Target, 30S ribosomal protein S24e: MWGEKMEIIIQEEKYNPFLKRKELKILAKHENEPTPSKEMIKNFLREKFGVDDSQIEIDFILSRVGLPESFIKAKIYDEKREVKKVEAQPTQSGEGAKQ

Starting nanobody, numbered sequentially along the chain: DVQLVESGGGLVQAGGSLRVSCAASGRTSFIDEMGWFRQAPGKEREFVAAINWLGGNTYYADSVKGRFTISRDSAKNTVYLQMNSLKPEDTAVYYCAASRAYRFIPSPKEEDYDYWGQGTQVTVSS

A model of the two together, with the target as the first chain:
């Protein structure tokens, strides 16, 4: 029962040599299951490509209305990236603080 | 594209053993499941065994459970079928197949496989 629930299909894989990354379009079919989480997709990508979290970026996961399908865009970088906390970049900068 | 090439078929006596191999080449990142089907003379092609590429989960046809073992060598993009305790009924052309879909339990359905090899003959004499 549980083993018939989800299928994950890489629909497109492109390499961007300028950014040194794979760019992936992924379809998940999840009959009778919730939309896959980012963590679930990261787990799949880690194991399939032999990479770690610092190389993975999930752009979005978009569920199809009325269908048990989700579309995922993701990136896998060649190099390990330090995960950084996003600083609030919308400086309105009349205050002039630059770092 | 993906290309699949089987090898290791041959003639073997009943009760004997044989190992067939299937090497995948090309865009192998599109493969998430591989398996074996077989077709005996005058019969429909039938499922034998499959393995998913991640985790190594397997699924076997009832007729081969306990006698056949599917395994993989991911470094070589190769799947193996070890066939023990062979019977004349196992005589068939064995086809390697691969799927783009990852499934936690590999599929026994022929239509779920996207790529096929040309087959290797296995003949079991009585």
């Amino acid at each position: 029962m549980w083993g018939e629930k989800m299928e994950i299909i890489i629909q497109e894989e492109k390499y961007n040599p300028f950014l040194k990354r794979k760019e992936l379009k992924i379809l998940a079919k999840h009959e009778n299951e919730p939309t896959p989480s980012k963590e679930m997709i990261k787990n799949f990508l880690r194991e399939k490509f032999g990479v770690d979290d610092s190389q993975i970026e999930i752009d979005f996961i978009l569920s199809r209305v009325g269908l048990p399908e989700s579309f995922i865009k993701a990136k896998i970088y060649d190099e390990k990236r330090e995960v950084k906390k996003v600083e609030a970049q919308p400086t309105q900068s009349g205050e002039g603080a630059k770092q | 594209d993906v290309q699949l090439v089987e090898s290791g078929g041959g003639l073997v006596q009943a009760g004997g053993s044989l190992r067939v191999s299937c090497a995948a080449s090309g865009r192998t990142s599109f493969i998430d499941e591989m398996g074996w089907f077989r077709q005996a003379p005058g019969k429909e092609r039938e499922f034998v065994a499959a393995i998913n590429w991640l985790g190594g989960n397997t699924y076997y046809a009832d007729s081969v459970k306990g006698r056949f073992t599917i395994s993989r060598d991911s470094a070589k993009n190769t799947v193996y079928l070890q066939m023990n305790s062979l019977k004349p009924e196992d005589t068939a052309v064995y086809y390697c197949a691969a799927s783009r879909a990852y499934r936690f339990i590999p599929s026994p359905k022929e239509e779920d496989y996207d790529y096929w090899g040309q087959g290797t003959q296995v003949t079991v004499s009585s």

All structures and binding outcomes described here come from computation, and none has been measured.

## Variant 1

S29R in CDR1, with Y102F and R103T in CDR3, gives a large predicted loss against the starting design, which remains the reference. There, the binder's S29 hydrogen-bonds to target E13, Y102 lies against target I8 and F44, and R103 forms a salt bridge with target E7. The variant cannot be placed reliably. Threonine cannot reproduce that charge pairing, but the three mutations are not separable here.

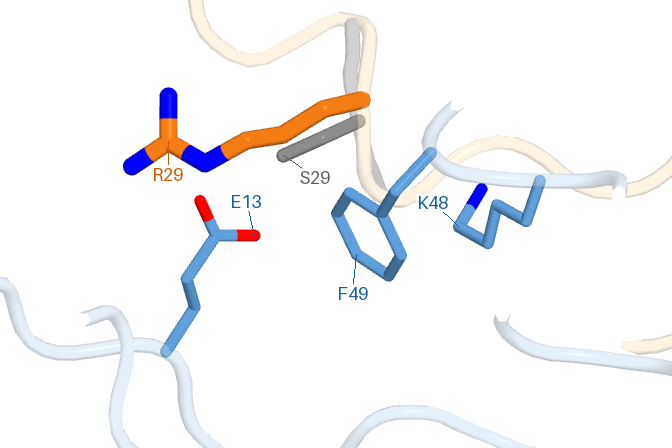
S29R near target E13, K48 and F49, with the variant laid onto the earlier pose (old side chain gray, new orange, target residues blue). Each close-up shows one of several predicted models, with close polar atoms joined by dashes; only those that persist from model to model count as bonds in the text.

## Variant 2

With S29D, L54V in CDR2 and F104T in CDR3, the nanobody is a poorer predicted binder, and the reference is unchanged. D29 keeps the backbone hydrogen bond to target K48 but puts a negative charge beside target E13, formerly the serine's partner. V54 still meets the target helix at F44, E47 and K48, while position 104 only grazes the target before and after. Charge repulsion is a plausible, though not isolated, cause.

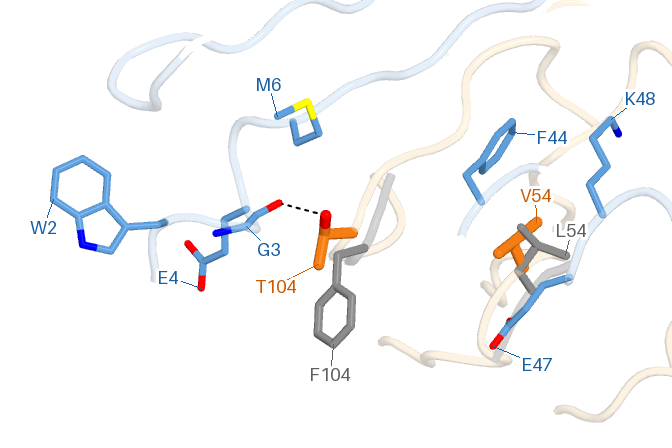
L54V and F104T with target W2, G3, E4, M6, F44, E47 and K48.

## Variant 3

Combining D32F in CDR1 with L54N and Y102D produces a large predicted loss, and none is kept. No dependable binding geometry emerges. The mutations remove the binder's salt bridge from D32 to target K48 and put polar groups where L54 and Y102 covered target F44. Burying polar groups against a nonpolar surface is generally costly and may contribute.

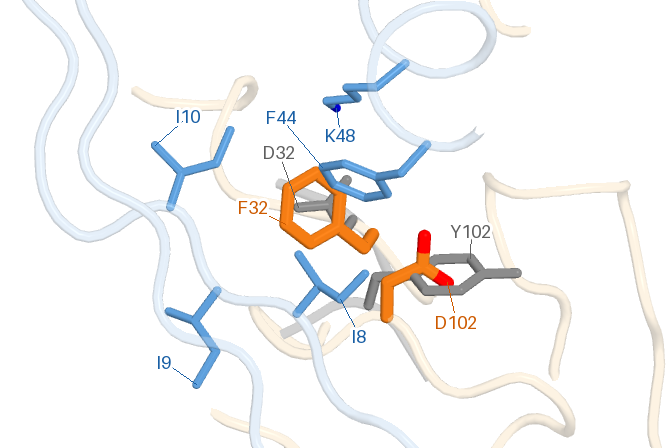
Y102D and D32F with target I8, I9, I10, F44 and K48.

## Variant 4

Y102F alone leaves predicted binding about the same and is not adopted. Without the hydroxyl, the ring still rests on target I8 and F44, and the backbone still hydrogen-bonds to the backbone of I8 in the target's strand. F102 also reaches target W2, and binder D32 now touches F44, but these additions bring no clear advantage.

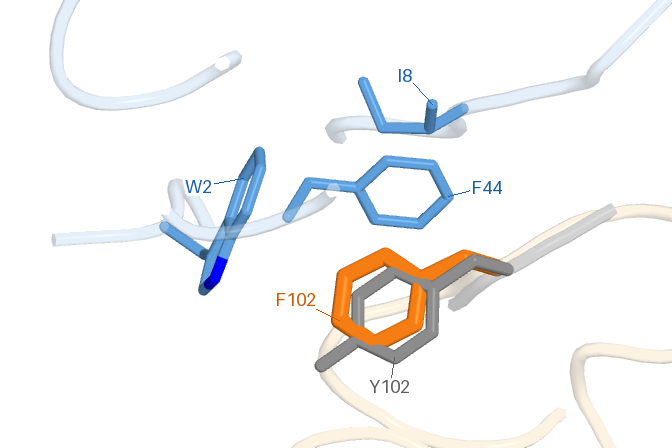
Y102F with target W2, I8 and F44.

## Variant 5

D32N, Y102F and the CDR3 mutation E110P together make a better predicted binder, which becomes the reference. N32 exchanges the salt bridge with target K48 for a hydrogen bond and packs against K48 and F44. F102 again adds target W2, and binder S29 gains contact with target F49. Position 110 has no lasting contact as either residue. Since Y102F alone was neutral, the gain presumably involves D32N, E110P or their interplay with it.

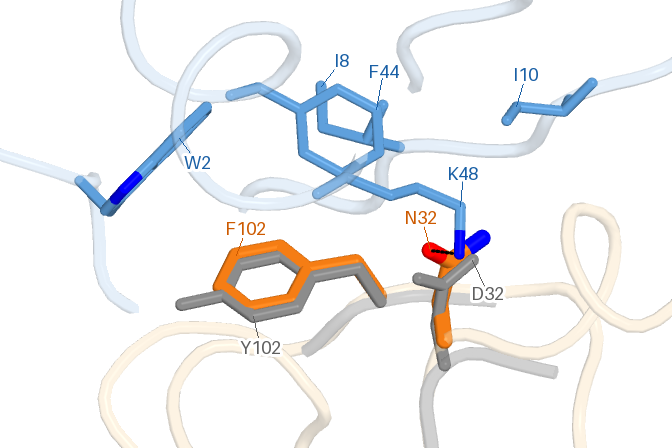
Y102F and D32N with target W2, I8, I10, F44 and K48.

## Variant 6

A variant carrying R100T, F102V and R103N, all in CDR3, is a much poorer predicted binder and is discarded. Its position on the target is uncertain. In the reference, these residues run along the target strand: R100 hydrogen-bonds to the I10 backbone, F102 covers I8 along with W2 and F44, and R103 pairs with E7. All three replacements are shorter and probably cannot span the same distances.

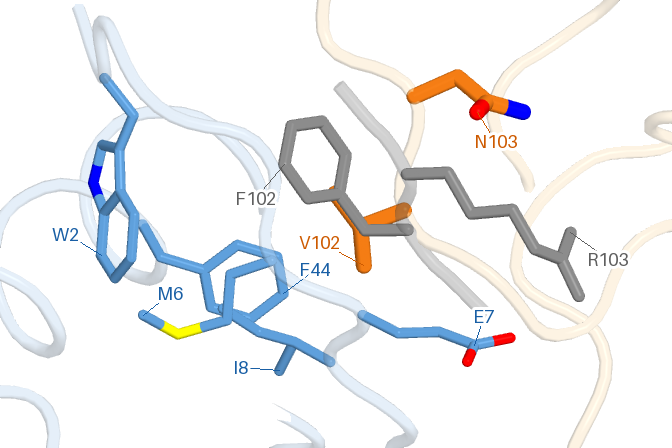
F102V and R103N with target W2, M6, E7, I8 and F44.

## Variant 7

For N32Q, R100E and F102Y, the result is a large predicted loss, so the reference stands. No reliable complex is obtained. Glutamine lengthens the side chain that hydrogen-bonds to target K48, and tyrosine restores a hydroxyl near target W2. Glutamate cannot replace arginine as a donor to the target's I10 backbone, and it adds negative charge beside an acidic strand. Any of these could contribute.

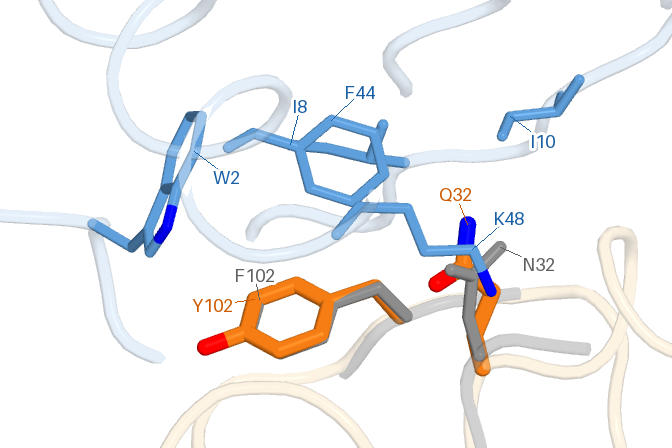
F102Y and N32Q with target W2, I8, I10, F44 and K48.

## Variant 8

The CDR3 mutations A101Y, F102L and F104L yield a poorer predicted binder and are not retained. Y101 touches target E7 as well as the alanine's partner, I9. L102 keeps the phenylalanine's partners, and position 104 moves from target E4 to W2. However, binder R100 loses its hydrogen bond to the I10 backbone and leans on I9 instead, while N32 stops packing against target K48. The new side chains may shift the loop along the strand.

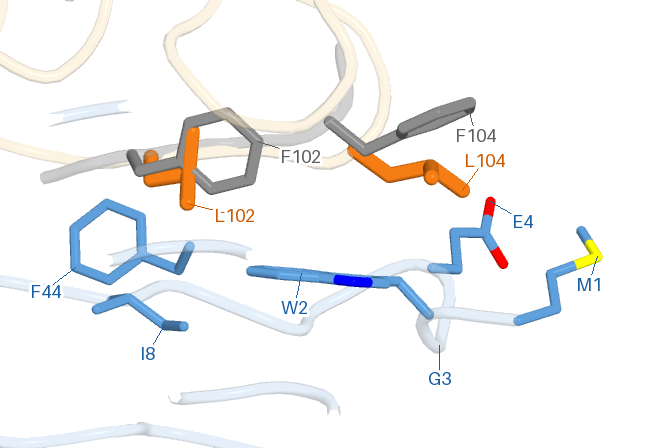
F102L and F104L with target M1, W2, G3, E4, I8 and F44.

## Variant 9

On its own, R100L causes a predicted loss and is set aside. Leucine only brushes target I8 and I9, and its side chain cannot make the arginine's hydrogen bond to the I10 backbone. In CDR1, S29 and N32 also lose their packing with target F49 and K48, respectively. Despite the nearby isoleucines, position 100 appears better served by a long hydrogen-bond donor.

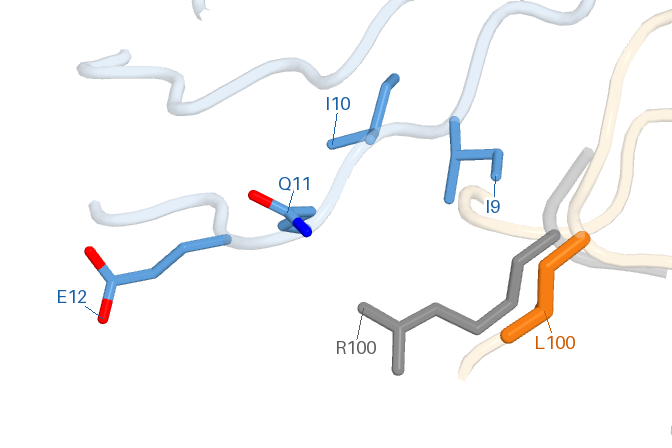
R100L with target I9, I10, Q11 and E12.

## Variant 10

F30Y in CDR1, L54K and F102V make the nanobody a far poorer predicted binder, and the reference holds. The model finds no convincing arrangement. Beforehand, binder F30 lies on target I10 and E13, while L54 and F102 share target W2 and F44. Adding a hydroxyl, introducing a charge and removing a ring may each disturb this largely nonpolar packing.

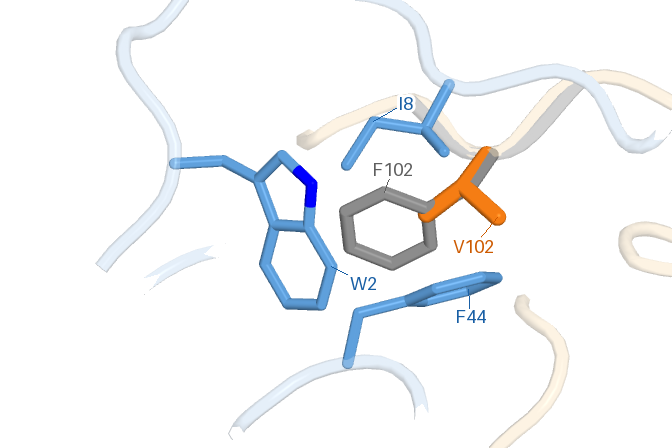
F102V with target W2, I8 and F44.

## Variant 11

The single CDR2 mutation G55Y brings a predicted gain and is carried forward in the new reference. Glycine made no persistent contact, whereas the tyrosine lies against E47 on the target helix. Binder S29 and N32 give up their packing with target F49 and K48, yet the balance is favorable. The ring probably helps by covering helix surface that glycine left unused.

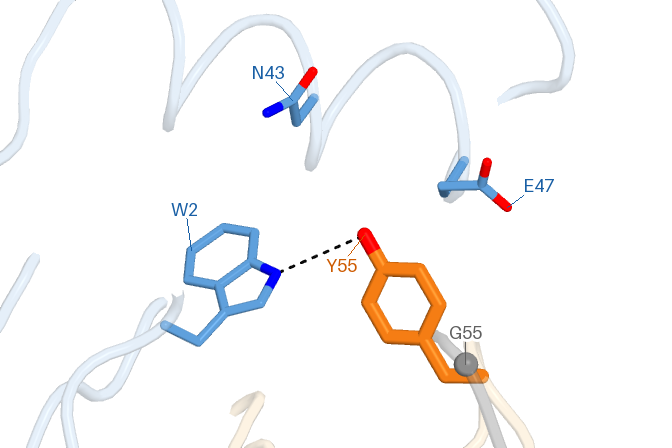
G55Y with target W2, N43 and E47.

## Variant 12

Predicted binding is essentially unchanged by L54I, which is not kept. Isoleucine retains target E47 and K48 but loses the leucine's contact with F44. Binder Y55 gains a hydrogen bond to target N43, while A101 loses contact with target E7. These small exchanges may offset one another, suggesting that either isomer suits the helix.

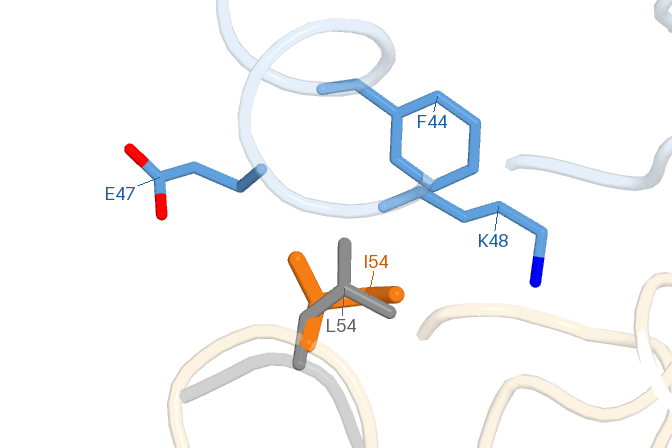
L54I with target F44, E47 and K48.

## Variant 13

With W53L in CDR2, L54I and F104V, the design is a better predicted binder and replaces the reference. Neither residue at 53 has a stable target contact. I54 meets target F44, E47 and K48, as leucine did, and V104 preserves contact with target W2. Binder F30 extends to target E12, and Y55 hydrogen-bonds to target N43. L54I alone was neutral, so trimming one or both aromatic residues may let the loops settle better.

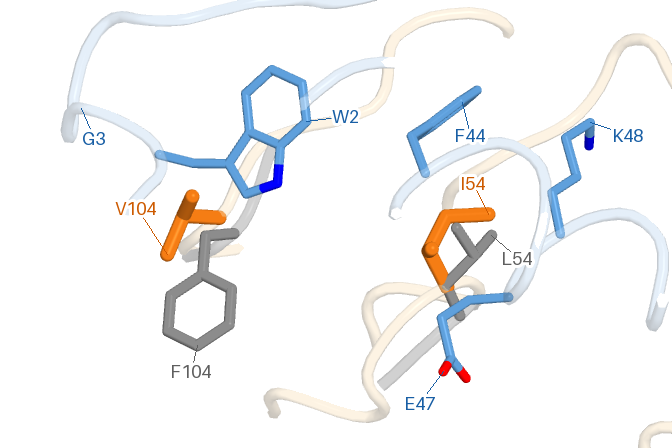
L54I and F104V with target W2, G3, F44, E47 and K48.

## Variant 14

Introducing I31Y and N32S in CDR1 together with A101L leads to a large predicted loss, and all three are dropped. The binding mode is unresolved. In the reference, the binder's I31 backbone and N32 both hydrogen-bond to target K48, and A101 sits against target I9. Serine may be too short to reach, or the two larger residues may crowd the interface.

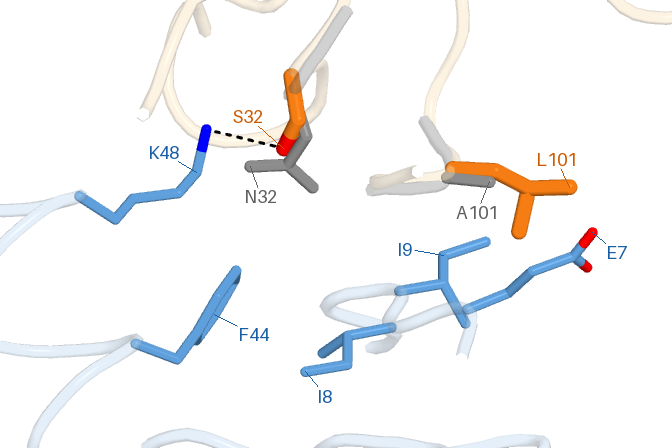
A101L and N32S with target E7, I8, I9, F44 and K48.

## Variant 15

F102H gives a much poorer predicted binder, leaving the reference in place. Histidine keeps the contacts with target W2, I8 and F44 and the backbone bond to I8. Only a hydrogen bond that binder Y55 makes to W2 in the reference disappears. The contacts scarcely explain so large a change, but a polar ring may be unfavorable in this hydrophobic cluster.

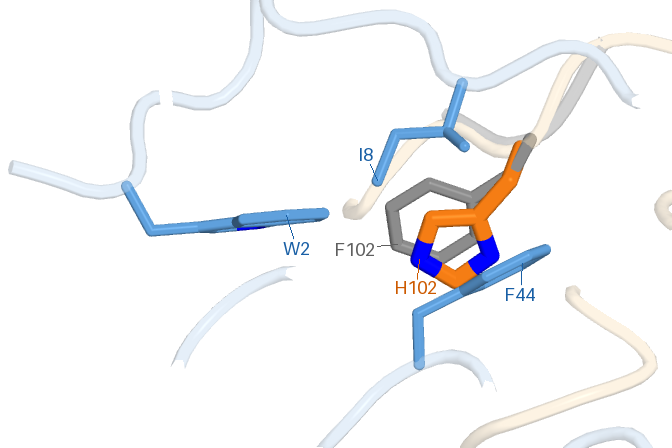
F102H with target W2, I8 and F44.

## Variant 16

Together, F30L, N32R and Y55A incur a large predicted loss and are rejected. No trustworthy placement results. Alanine removes the binder ring that covers target W2, N43 and E47 and hydrogen-bonds to the first two. Leucine offers less surface to target I10, E12 and E13, and arginine brings a positive charge toward target K48. Their individual costs are unknown.

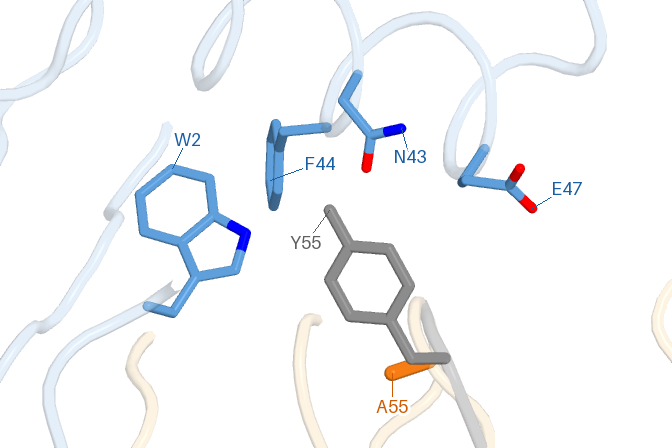
Y55A near target W2, N43, F44 and E47, with the variant laid onto the earlier pose.

## Variant 17

Reverting one residue with F102Y makes a far poorer predicted binder, so phenylalanine stays. Tyrosine retains target I8 and F44 and the backbone hydrogen bond, but both it and binder V104 lose contact with target W2. The two rings were about equivalent in variant 4, so the hydroxyl's cost seems to depend on context. It may matter more once Y55 and V104 also gather around W2.

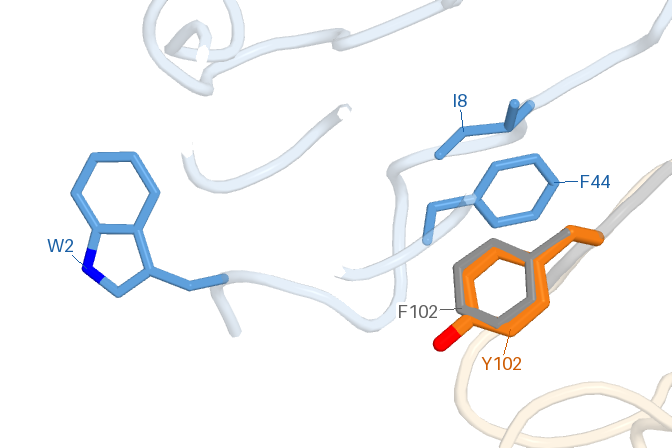
F102Y with target W2, I8 and F44.

## Variant 18

S29G results in a large predicted loss and is not adopted. The binder's backbone still hydrogen-bonds to target K48, but the serine's bond to target E13 is gone. That hydroxyl probably anchors CDR1 to the strand, and glycine may also loosen the loop. The losses with arginine and aspartate here are consistent with this, although both came with other mutations.

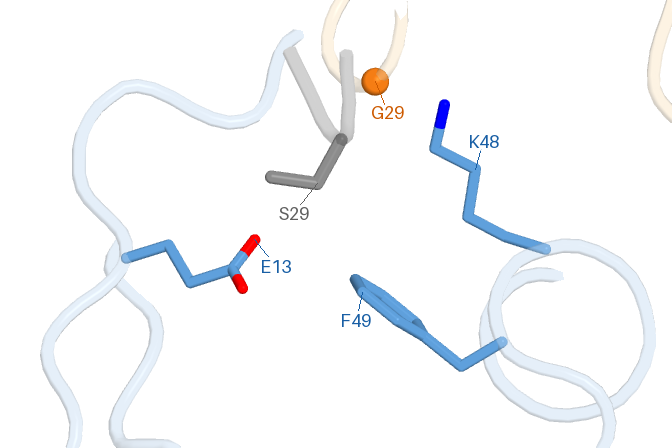
S29G with target E13, K48 and F49.

## Variant 19

Replacing arginine through R103Y yields a much poorer predicted binder, and the reference is retained. Tyrosine touches target K5 and E7 and hydrogen-bonds to E7, but the salt bridge is lost, as is binder F30's contact with target E12. A neutral hydrogen bond and extra packing apparently do not compensate for the charge pair.

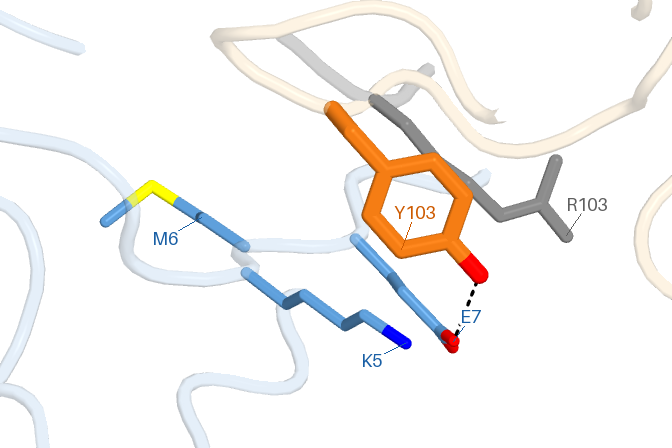
R103Y with target K5, M6 and E7.

## Overall result

Variant 13 is the best design, a far better predicted binder than the start, with a confidently modelled interface. It carries D32N, W53L, L54I, G55Y, Y102F, F104V and E110P.

Final sequence: DVQLVESGGGLVQAGGSLRVSCAASGRTSFINEMGWFRQAPGKEREFVAAINLIYGNTYYADSVKGRFTISRDSAKNTVYLQMNSLKPEDTAVYYCAASRAFRVIPSPKPEDYDYWGQGTQVTVSS

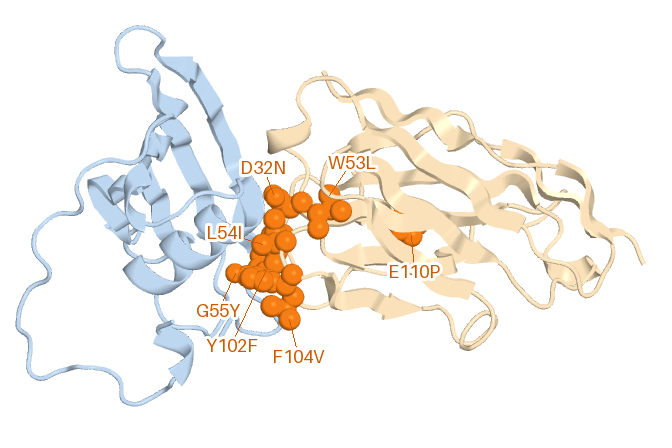
The final complex, with the target pale blue, the binder pale orange and side chains that differ from the start as orange spheres.

## What the predictions favor

Along the target strand from E7 to E13, the predictions favor specific polar partners: binder R103 for the charge of E7, R100 for the I10 backbone, and the S29 hydroxyl for E13. Each single replacement of these residues gives a predicted loss. Binder F30 and A101 supply the packing between them, although neither is tested alone.

The target's W2, I8 and F44 cluster is best matched by a nonpolar ring, binder F102, whose backbone also bonds to I8. Valine suffices at 104 beside W2. On the target helix, the predictions favor leucine or isoleucine at binder position 54 and tyrosine at 55, the only single mutation to give a predicted gain. Target K48 is held by the backbones of binder S29 and I31 and by N32, whose individual benefit remains unproven.

The changes to avoid are removing either CDR3 arginine, losing the hydroxyl at 29, and placing a polar ring at 102 in the final setting. An acidic residue facing target E13 is probably unfavorable too.